# Reviewing a nanobody interface with a TfoX C-terminal domain-containing protein

The target was a TfoX C-terminal domain-containing protein from Bacteroidota.

Target sequence: MTNQQQFENLTQLPNIGFVLAKRLMEVEIYAPEELRNIGIENTFLRLQAADPGACIQELYAIAGAIKGIRSNDLSSEEKAELKLFFAQAKKNLK

Starting nanobody, numbered sequentially rather than by an antibody scheme: ELQLVESGGGLVQAGGSLTVSCAASGRTFRIDDNAWSRQAPGKERELVAGIDGGGNKFYADTVKGRFTISRDNAKNTLYLQMNSLKPEDTAMYYCAALAYDPDDEDGNKIYWGQGTQVTVSG

Computed backbone of the complex, before any changes:
Amino acid sequence: MTNQQQFENLTQLPNIGFVLAKRLMEVEIYAPEELRNIGIENTFLRLQAADPGACIQELYAIAGAIKGIRSNDLSSEEKAELKLFFAQAKKNLK
Amino acid sequence: ELQLVESGGGLVQAGGSLTVSCAASGRTFRIDDNAWSRQAPGKERELVAGIDGGGNKFYADTVKGRFTISRDNAKNTLYLQMNSLKPEDTAMYYCAALAYDPDDEDGNKIYWGQGTQVTVSG
Repeated sequence: MTNQQQFENLTQLPNIGFVLAKRLMEVEIYAPEELRNIGIENTFLRLQAADPGACIQELYAIAGAIKGIRSNDLSSEEKAELKLFFAQAKKNLK
Repeated sequence: ELQLVESGGGLVQAGGSLTVSCAASGRTFRIDDNAWSRQAPGKERELVAGIDGGGNKFYADTVKGRFTISRDNAKNTLYLQMNSLKPEDTAMYYCAALAYDPDDEDGNKIYWGQGTQVTVSG
């Protein structure tokens, strides 16, 4: 499977556009099933390691993509859990 | 149907510059992201650059520092400014859009143009 086809397959996930799909590939995530297997938190940690400026909106996008929903449809409970993780991940960048 | 038309390709000497453009047209579409890909004869198609609605960009390693992607939302036009061109940049250049069609429940779709040829002579 070509890099072009891998890129296109990733963009079919909710919340994953061209820029985020490319960033996922840059951290060696090439397929939707790989993203699901790696999981929300570990995927975000890879993105953050490559770019310490990785933001909370990217975390929400990944969470929604894995769950098969738009990031805006994450519950307030789910967002609260992700905010706690994001804060801890940001602290651990030191 | 969303249509993408590339233009501005041509023959240029190594070290030269060229800008290719991509005009988007079509009713009822909202374009979120754009990209450029290229394909040289006998090679795989490769991503060159991309841009999202927030202005975030990516570039392939082979073009970083030489190519600039930009977009003019008022004109619905995507650009790729290519500087310091090399013979290895010779390819058919295709633009892409990730767009939502509200009449289609399948979500966002990728639309590709027909391409514009860039030839860099050494």

All structures, and all judgments of whether binding rose, fell or held, were computed rather than measured.

## The CDRs facing target F18 and V19

N34L+L98N appeared severely detrimental to predicted binding. In the starting nanobody, binder L98 in CDR3 lay against target G17 and F18, while binder N34 in CDR1 only grazed F18. The new design could not be placed reliably on the target. Putting a polar amide where leucine had met an aromatic ring was a plausible cause, although this design alone could not separate the substitutions. The starting nanobody remained the template, meaning the best design so far and the basis for the next.

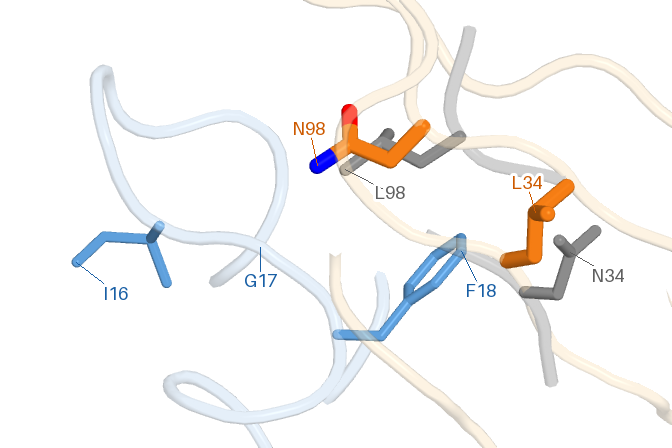
Binder N34L+L98N beside target I16, G17 and F18, with old side chains in gray, new ones in orange and target residues in blue. Throughout, dashed lines are the polar contacts of just the one model drawn; the text follows the consensus of the predictions, so the two can differ.

Once F58Q was made, the modelled interaction with the target was badly undermined. Binder F58 in CDR2 had rested against target F7, F18, V19 and K22, and with glutamine no dependable complex emerged. That surface offered aromatic rings, a valine and the hydrocarbon stem of a lysine, which a flexible polar side chain probably covered poorly.

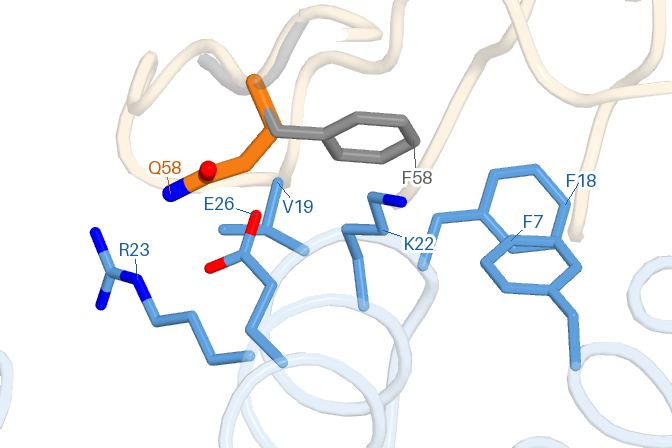
Binder F58Q, laid onto the template's pose, with target F7, F18, V19, K22, R23 and E26.

N34Y+A97V made predicted binding little different. Binder positions 34 and 97 both skimmed target F18 before the substitutions and did the same afterward. The larger side chains apparently found no further target surface to use, and neither was carried forward.

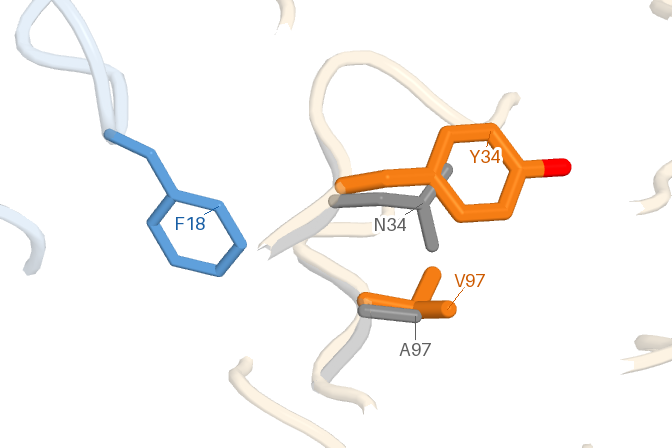
Binder N34Y+A97V near target F18.

D52L appeared highly detrimental to computed binding. Binder D52 in CDR2 had touched target V19, whereas the leucine design had no trustworthy placement. Leucine might seem the more natural neighbor for a valine, so that contact did not explain the loss. The aspartate's size or polarity may have mattered to the shape of CDR2.

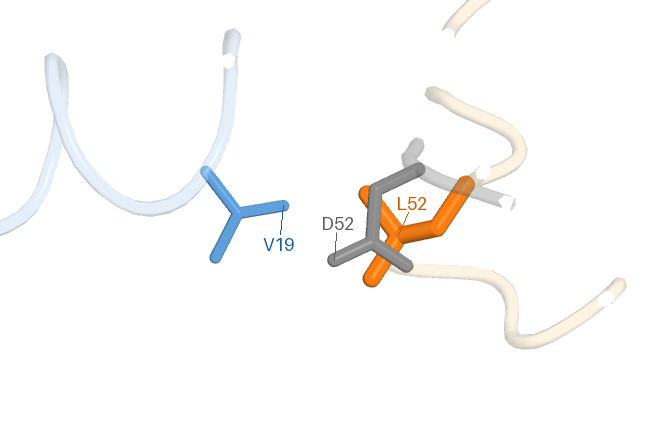
Binder D52L next to target V19.

## The surface around target T11, G17 and F18

With L98F in place, the predicted interaction was greatly weakened. The fit of binder L98 against target G17 and F18 gave way to an uncertain arrangement of the two proteins. Because phenylalanine is also hydrophobic, shape was the likelier problem. A glycine lets a partner come close to the target backbone, where a rigid ring may have been too bulky.

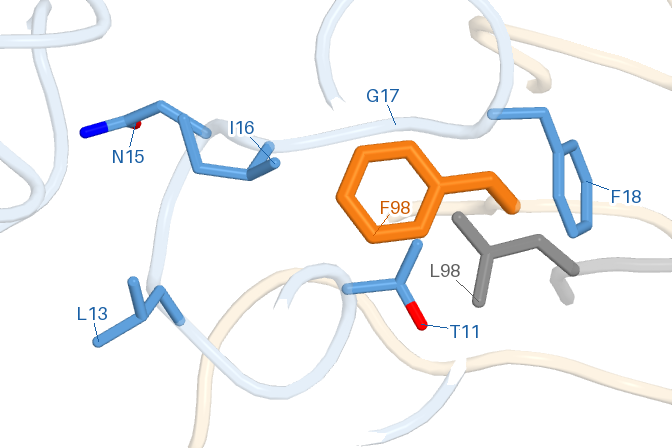
Binder L98F with target T11, L13, N15, I16, G17 and F18.

L98I made modelled binding weaker. Binder I98 still met target G17 and F18 and also reached T11, but contacts shifted elsewhere. Binder I110 came away from target F18. At target Q4, the hydrogen bond from binder S37 and the packing of binder L47 were lost, while a backbone hydrogen bond from L47 formed. Moving the side chain's branch point toward the backbone seemed enough to disturb the wider fit.

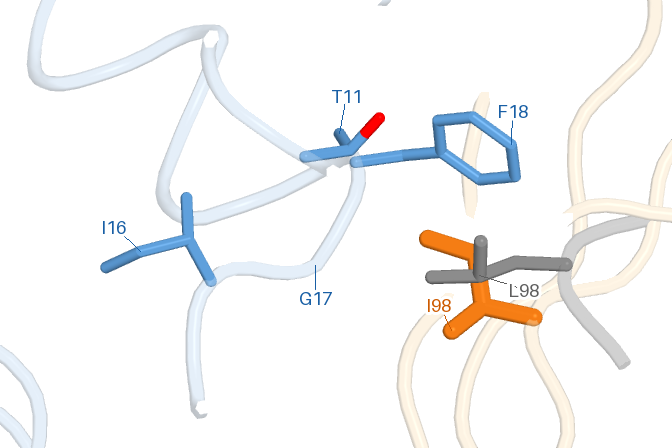
Binder L98I with target T11, I16, G17 and F18.

I110H appeared detrimental to binding in the prediction. Binder I110 in CDR3 had leaned on target E8 and F18. Histidine kept the F18 contact, left E8, packed against target T11 and Q12, and hydrogen-bonded to T11. Meanwhile, binder S37 lost its hydrogen bond to target Q4. A polar group must give up water to enter an interface, and the new bond may not have repaid that cost and the lost contacts.

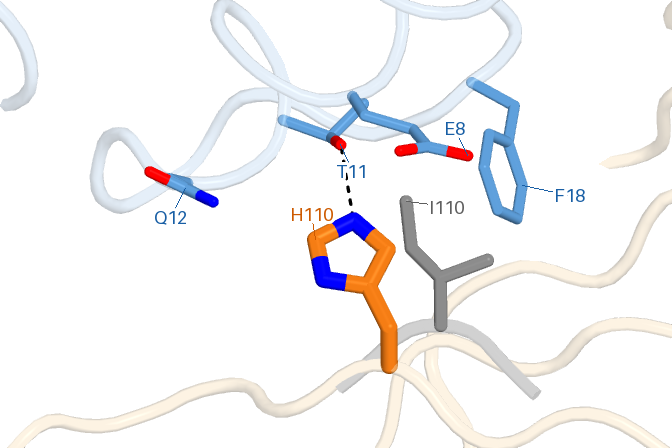
Binder I110H among target E8, T11, Q12 and F18.

Once N34S+G50K was introduced, the computed interaction deteriorated sharply. Binder N34 had only brushed target F18, as binder G50 in CDR2 had brushed target V19, yet the design yielded no credible binding geometry. A long, charged lysine may have found no room where glycine had been, though the serine's share was unknown. The template was still the starting nanobody.

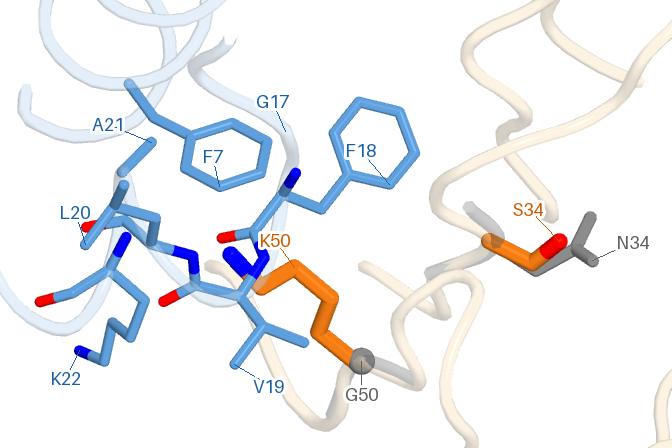
Binder N34S+G50K, superimposed on the template's pose, with target F7, G17, F18, V19, L20, A21 and K22.

## CDR3 near target R70 and the T11 backbone

Y100R made predicted binding stronger. Binder Y100 had no consistent contact with the target, whereas arginine lay against target R70, and binder L98 extended its packing to target T11. This brought like charges close together, which is ordinarily unfavorable. Arginines can, however, stack their flat guanidinium groups, so that packing or the added L98 contact may have outweighed the repulsion. The Y100R design became the template.

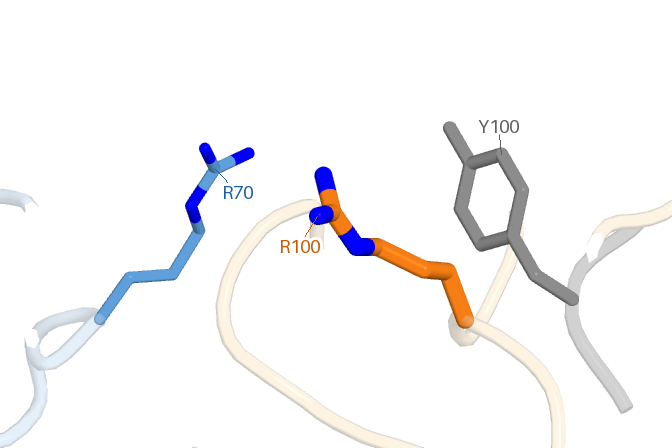
Binder Y100R and target R70.

N108I appeared harmful to modelled binding relative to this new template. Binder N108 had hydrogen-bonded to the backbone of target T11. Isoleucine, whose side chain cannot form such a bond, made no lasting contact, and binder R100 also stopped packing against target R70. This stretch of target backbone seemed to call for a polar partner.

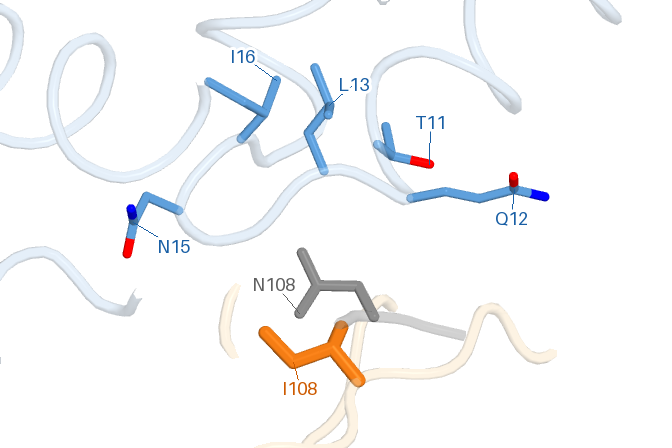
Binder N108I with target T11, Q12, L13, N15 and I16.

## The helix at target F18 and V19 and the loop before it

After I51V, the predicted interaction was preserved much as in the template. Binder I51 in CDR2 had only marginal contact with target V19, and so did valine. Trimming a carbon from a residue so little involved apparently mattered little, and the substitution was not kept.

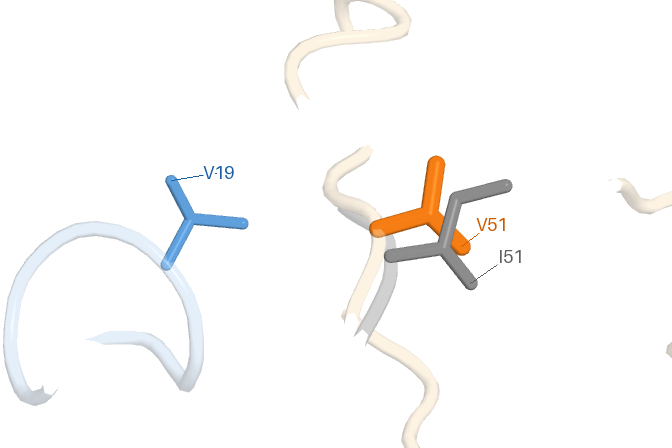
Binder I51V near target V19.

D52T+L98Y made computed binding far weaker. In the template, binder D52 met target V19 and binder L98 covered target T11, G17 and F18, but the new design had no well-defined position on the target. Tyrosine may have crowded the site as phenylalanine seemed to. Position 52 had also been sensitive on its own, however, so either substitution could have been responsible.

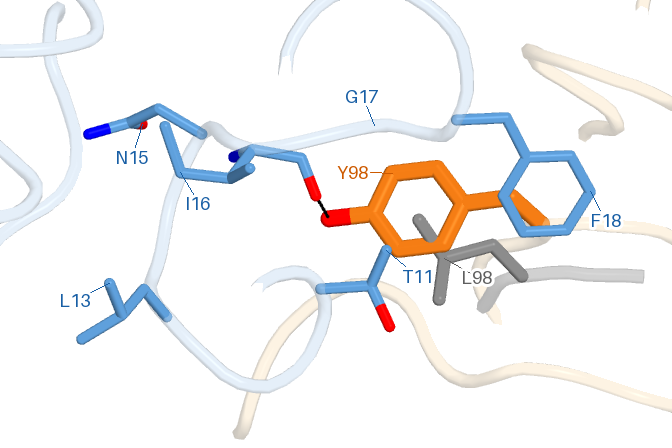
Binder L98Y with target T11, L13, N15, I16, G17 and F18.

D52I+N108D appeared very damaging to predicted binding. No reliable complex remained to show what became of binder D52's contact with target V19 or binder N108's bond to the target T11 backbone. Isoleucine echoed the hydrophobic change of D52L, while a charged aspartate at 108 could not donate a hydrogen bond to a backbone carbonyl. Both could have contributed.

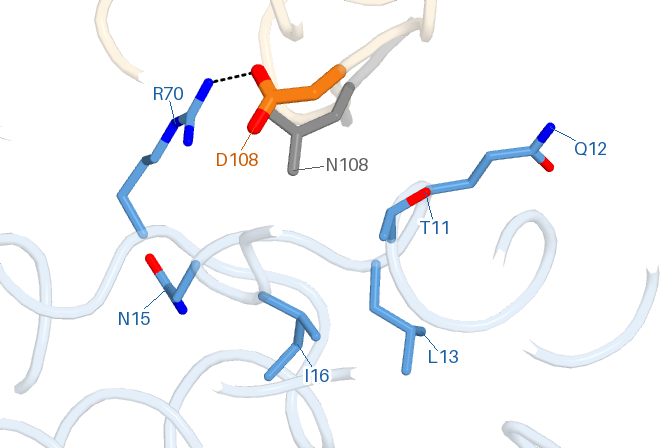
Binder N108D with target T11, Q12, L13, N15, I16 and R70.

Once D33M+N108H was made, the modelled interaction was severely undermined. Binder D33 in CDR1 had nestled against target G17 and F18 and hydrogen-bonded to the F18 backbone, and binder N108 had held the backbone of target T11. The design's placement was too uncertain to give new contacts. Aspartate suits the exposed backbone amides at the start of a helix, a role methionine could not fill, but the effect of histidine was not separated.

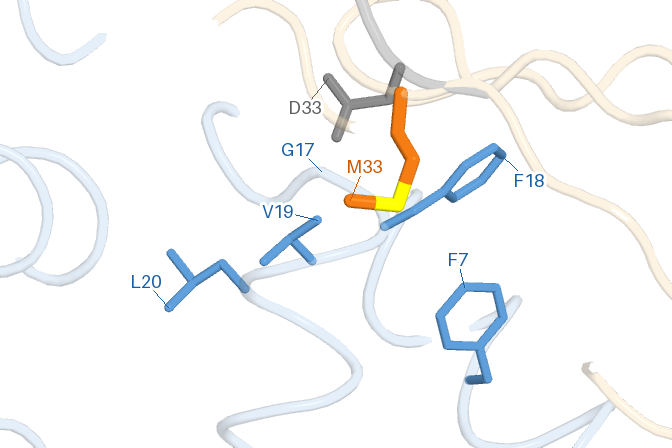
Binder D33M, overlaid on the template's pose, with target F7, G17, F18, V19 and L20.

F58L made expected binding much weaker. Binder L58 retained target V19 and K22 and picked up R23, but it lost the phenylalanine's contacts with target F7 and F18. Binder L47 gained a contact with target K22, which evidently did not compensate. Together with F58Q, this suggested that position 58 needed the reach and flat face of a ring as well as hydrophobicity.

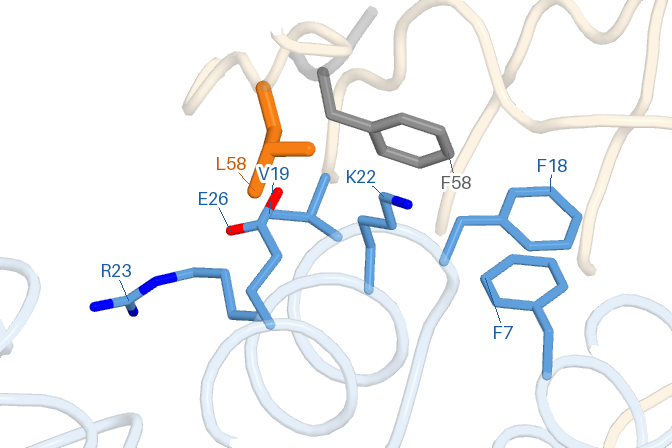
Binder F58L with target F7, F18, V19, K22, R23 and E26.

D33A+N108Y appeared strongly detrimental to computed binding. The design replaced binder D33 and N108, which had bonded to the target backbone at F18 and T11 respectively, and it found no convincing bound arrangement. Alanine has no side-chain acceptor, and tyrosine may have been too large to stand in for asparagine. As with D33M+N108H, the loss could not be assigned to one position.

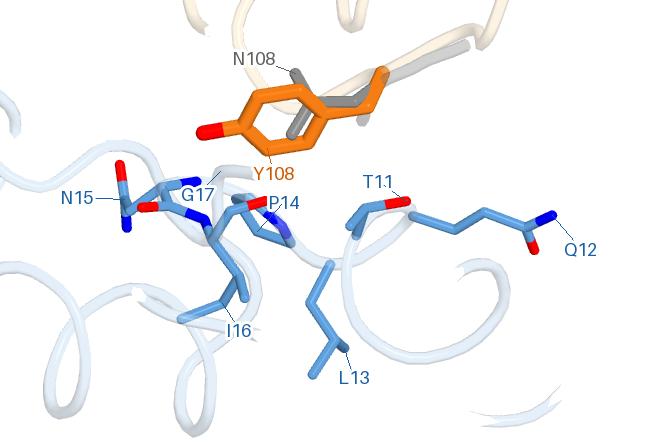
Binder N108Y, laid onto the template's pose, with target T11, Q12, L13, P14, N15, I16 and G17.

## The CDR1 edge and CDR3 along target T11 to I16

With N34L alone, the predicted interaction stayed about as it was in the template. Binder L34 grazed target F18 just as asparagine had, and it was not adopted. Its tolerance here pointed to L98N as the likely source of the loss in N34L+L98N, although the template had since acquired Y100R.

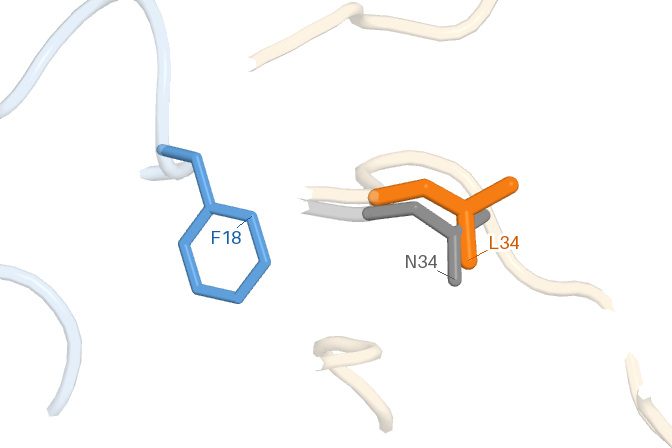
Binder N34L beside target F18.

E105P+N108K made modelled binding stronger. Where binder N108 had bonded only to the backbone of target T11, lysine hydrogen-bonded to the backbones of target T11, L13 and I16 and lay along Q12. Its long chain and charged tip plausibly suited a cluster of carbonyl oxygens where the helix turned into a loop.

Binder E105 had scarcely reached target R70, and proline made no stable contact, though it may have stiffened CDR3. Binder R100 left target R70, losing both the packing and the close approach of like charges, and binder L98 no longer met target T11. The lysine offered the most visible explanation, but neither substitution was tested alone. Both joined Y100R in the new template.

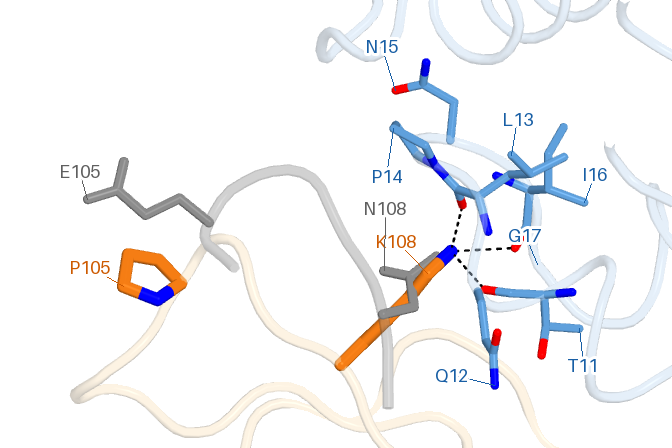
Binder E105P+N108K with target T11, Q12, L13, P14, N15, I16 and G17.

I31T+N34L appeared inconsequential for predicted binding. Binder position 31 in CDR1 had no persistent target contact with either side chain, and position 34 still only skimmed target F18. Binder L98 regained its contact with target T11 without evident benefit, so the template was unchanged.

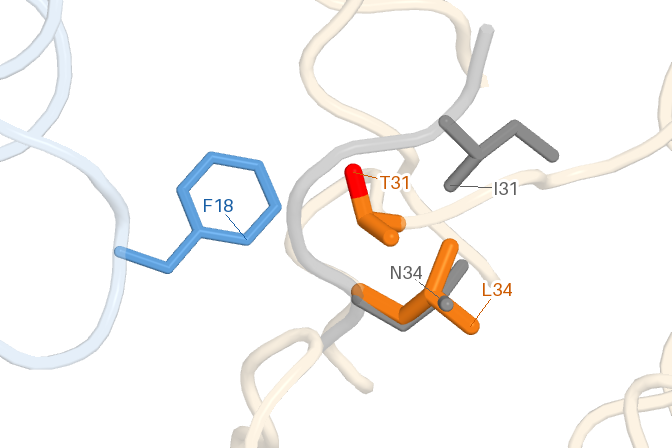
Binder I31T+N34L with target F18.

## The interface as a whole

The best design overall carried Y100R+E105P+N108K. It was predicted to bind far better than the starting nanobody, and its interface was modelled with confidence.

Final sequence: ELQLVESGGGLVQAGGSLTVSCAASGRTFRIDDNAWSRQAPGKERELVAGIDGGGNKFYADTVKGRFTISRDNAKNTLYLQMNSLKPEDTAMYYCAALARDPDDPDGKKIYWGQGTQVTVSG

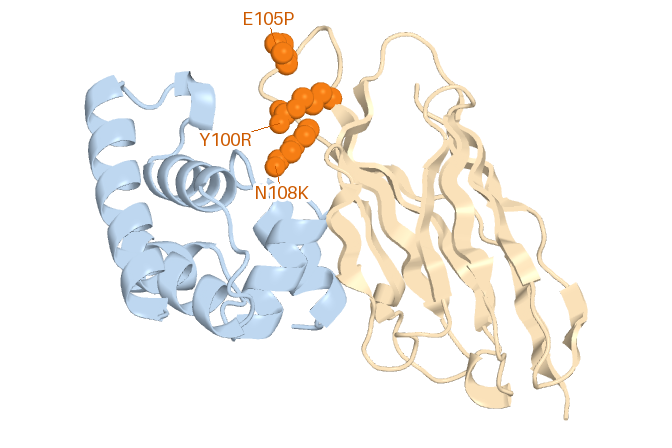
The whole final complex, with the target in pale blue, the binder in pale orange and the side chains of Y100R+E105P+N108K as orange spheres.

The predictions favored a binder that surrounded target F18 with closely fitted, mostly nonpolar side chains. Binder A35, F58, A96, L98 and I110 did this, while framework residues L47 and W112 met target F7 and Q4 respectively. Among the residues tried, binder position 58 needed its aromatic ring, 98 needed leucine, and 110 did better with isoleucine than histidine.

Around that center, the predictions favored polar side chains that engaged the target backbone: a short acceptor at binder D33 for target F18, and a long, positive donor at binder K108 for target T11, L13 and I16. The evidence for both D33 and K108 came from paired substitutions, so K108 was best kept with P105. Aspartate was preferred at binder 52 for reasons the contacts left unclear. Arginine at binder 100 helped when introduced, although its contact with target R70 did not persist.

The changes to avoid in the binder were polar or smaller residues at 58, aromatic, beta-branched or probably polar residues at 98, hydrophobic replacements at 52 or 108, and possibly added bulk at G50. The substitutions tried at binder 31, 51 and 97, and leucine or tyrosine at 34, offered no predicted gain and no evident harm of their own.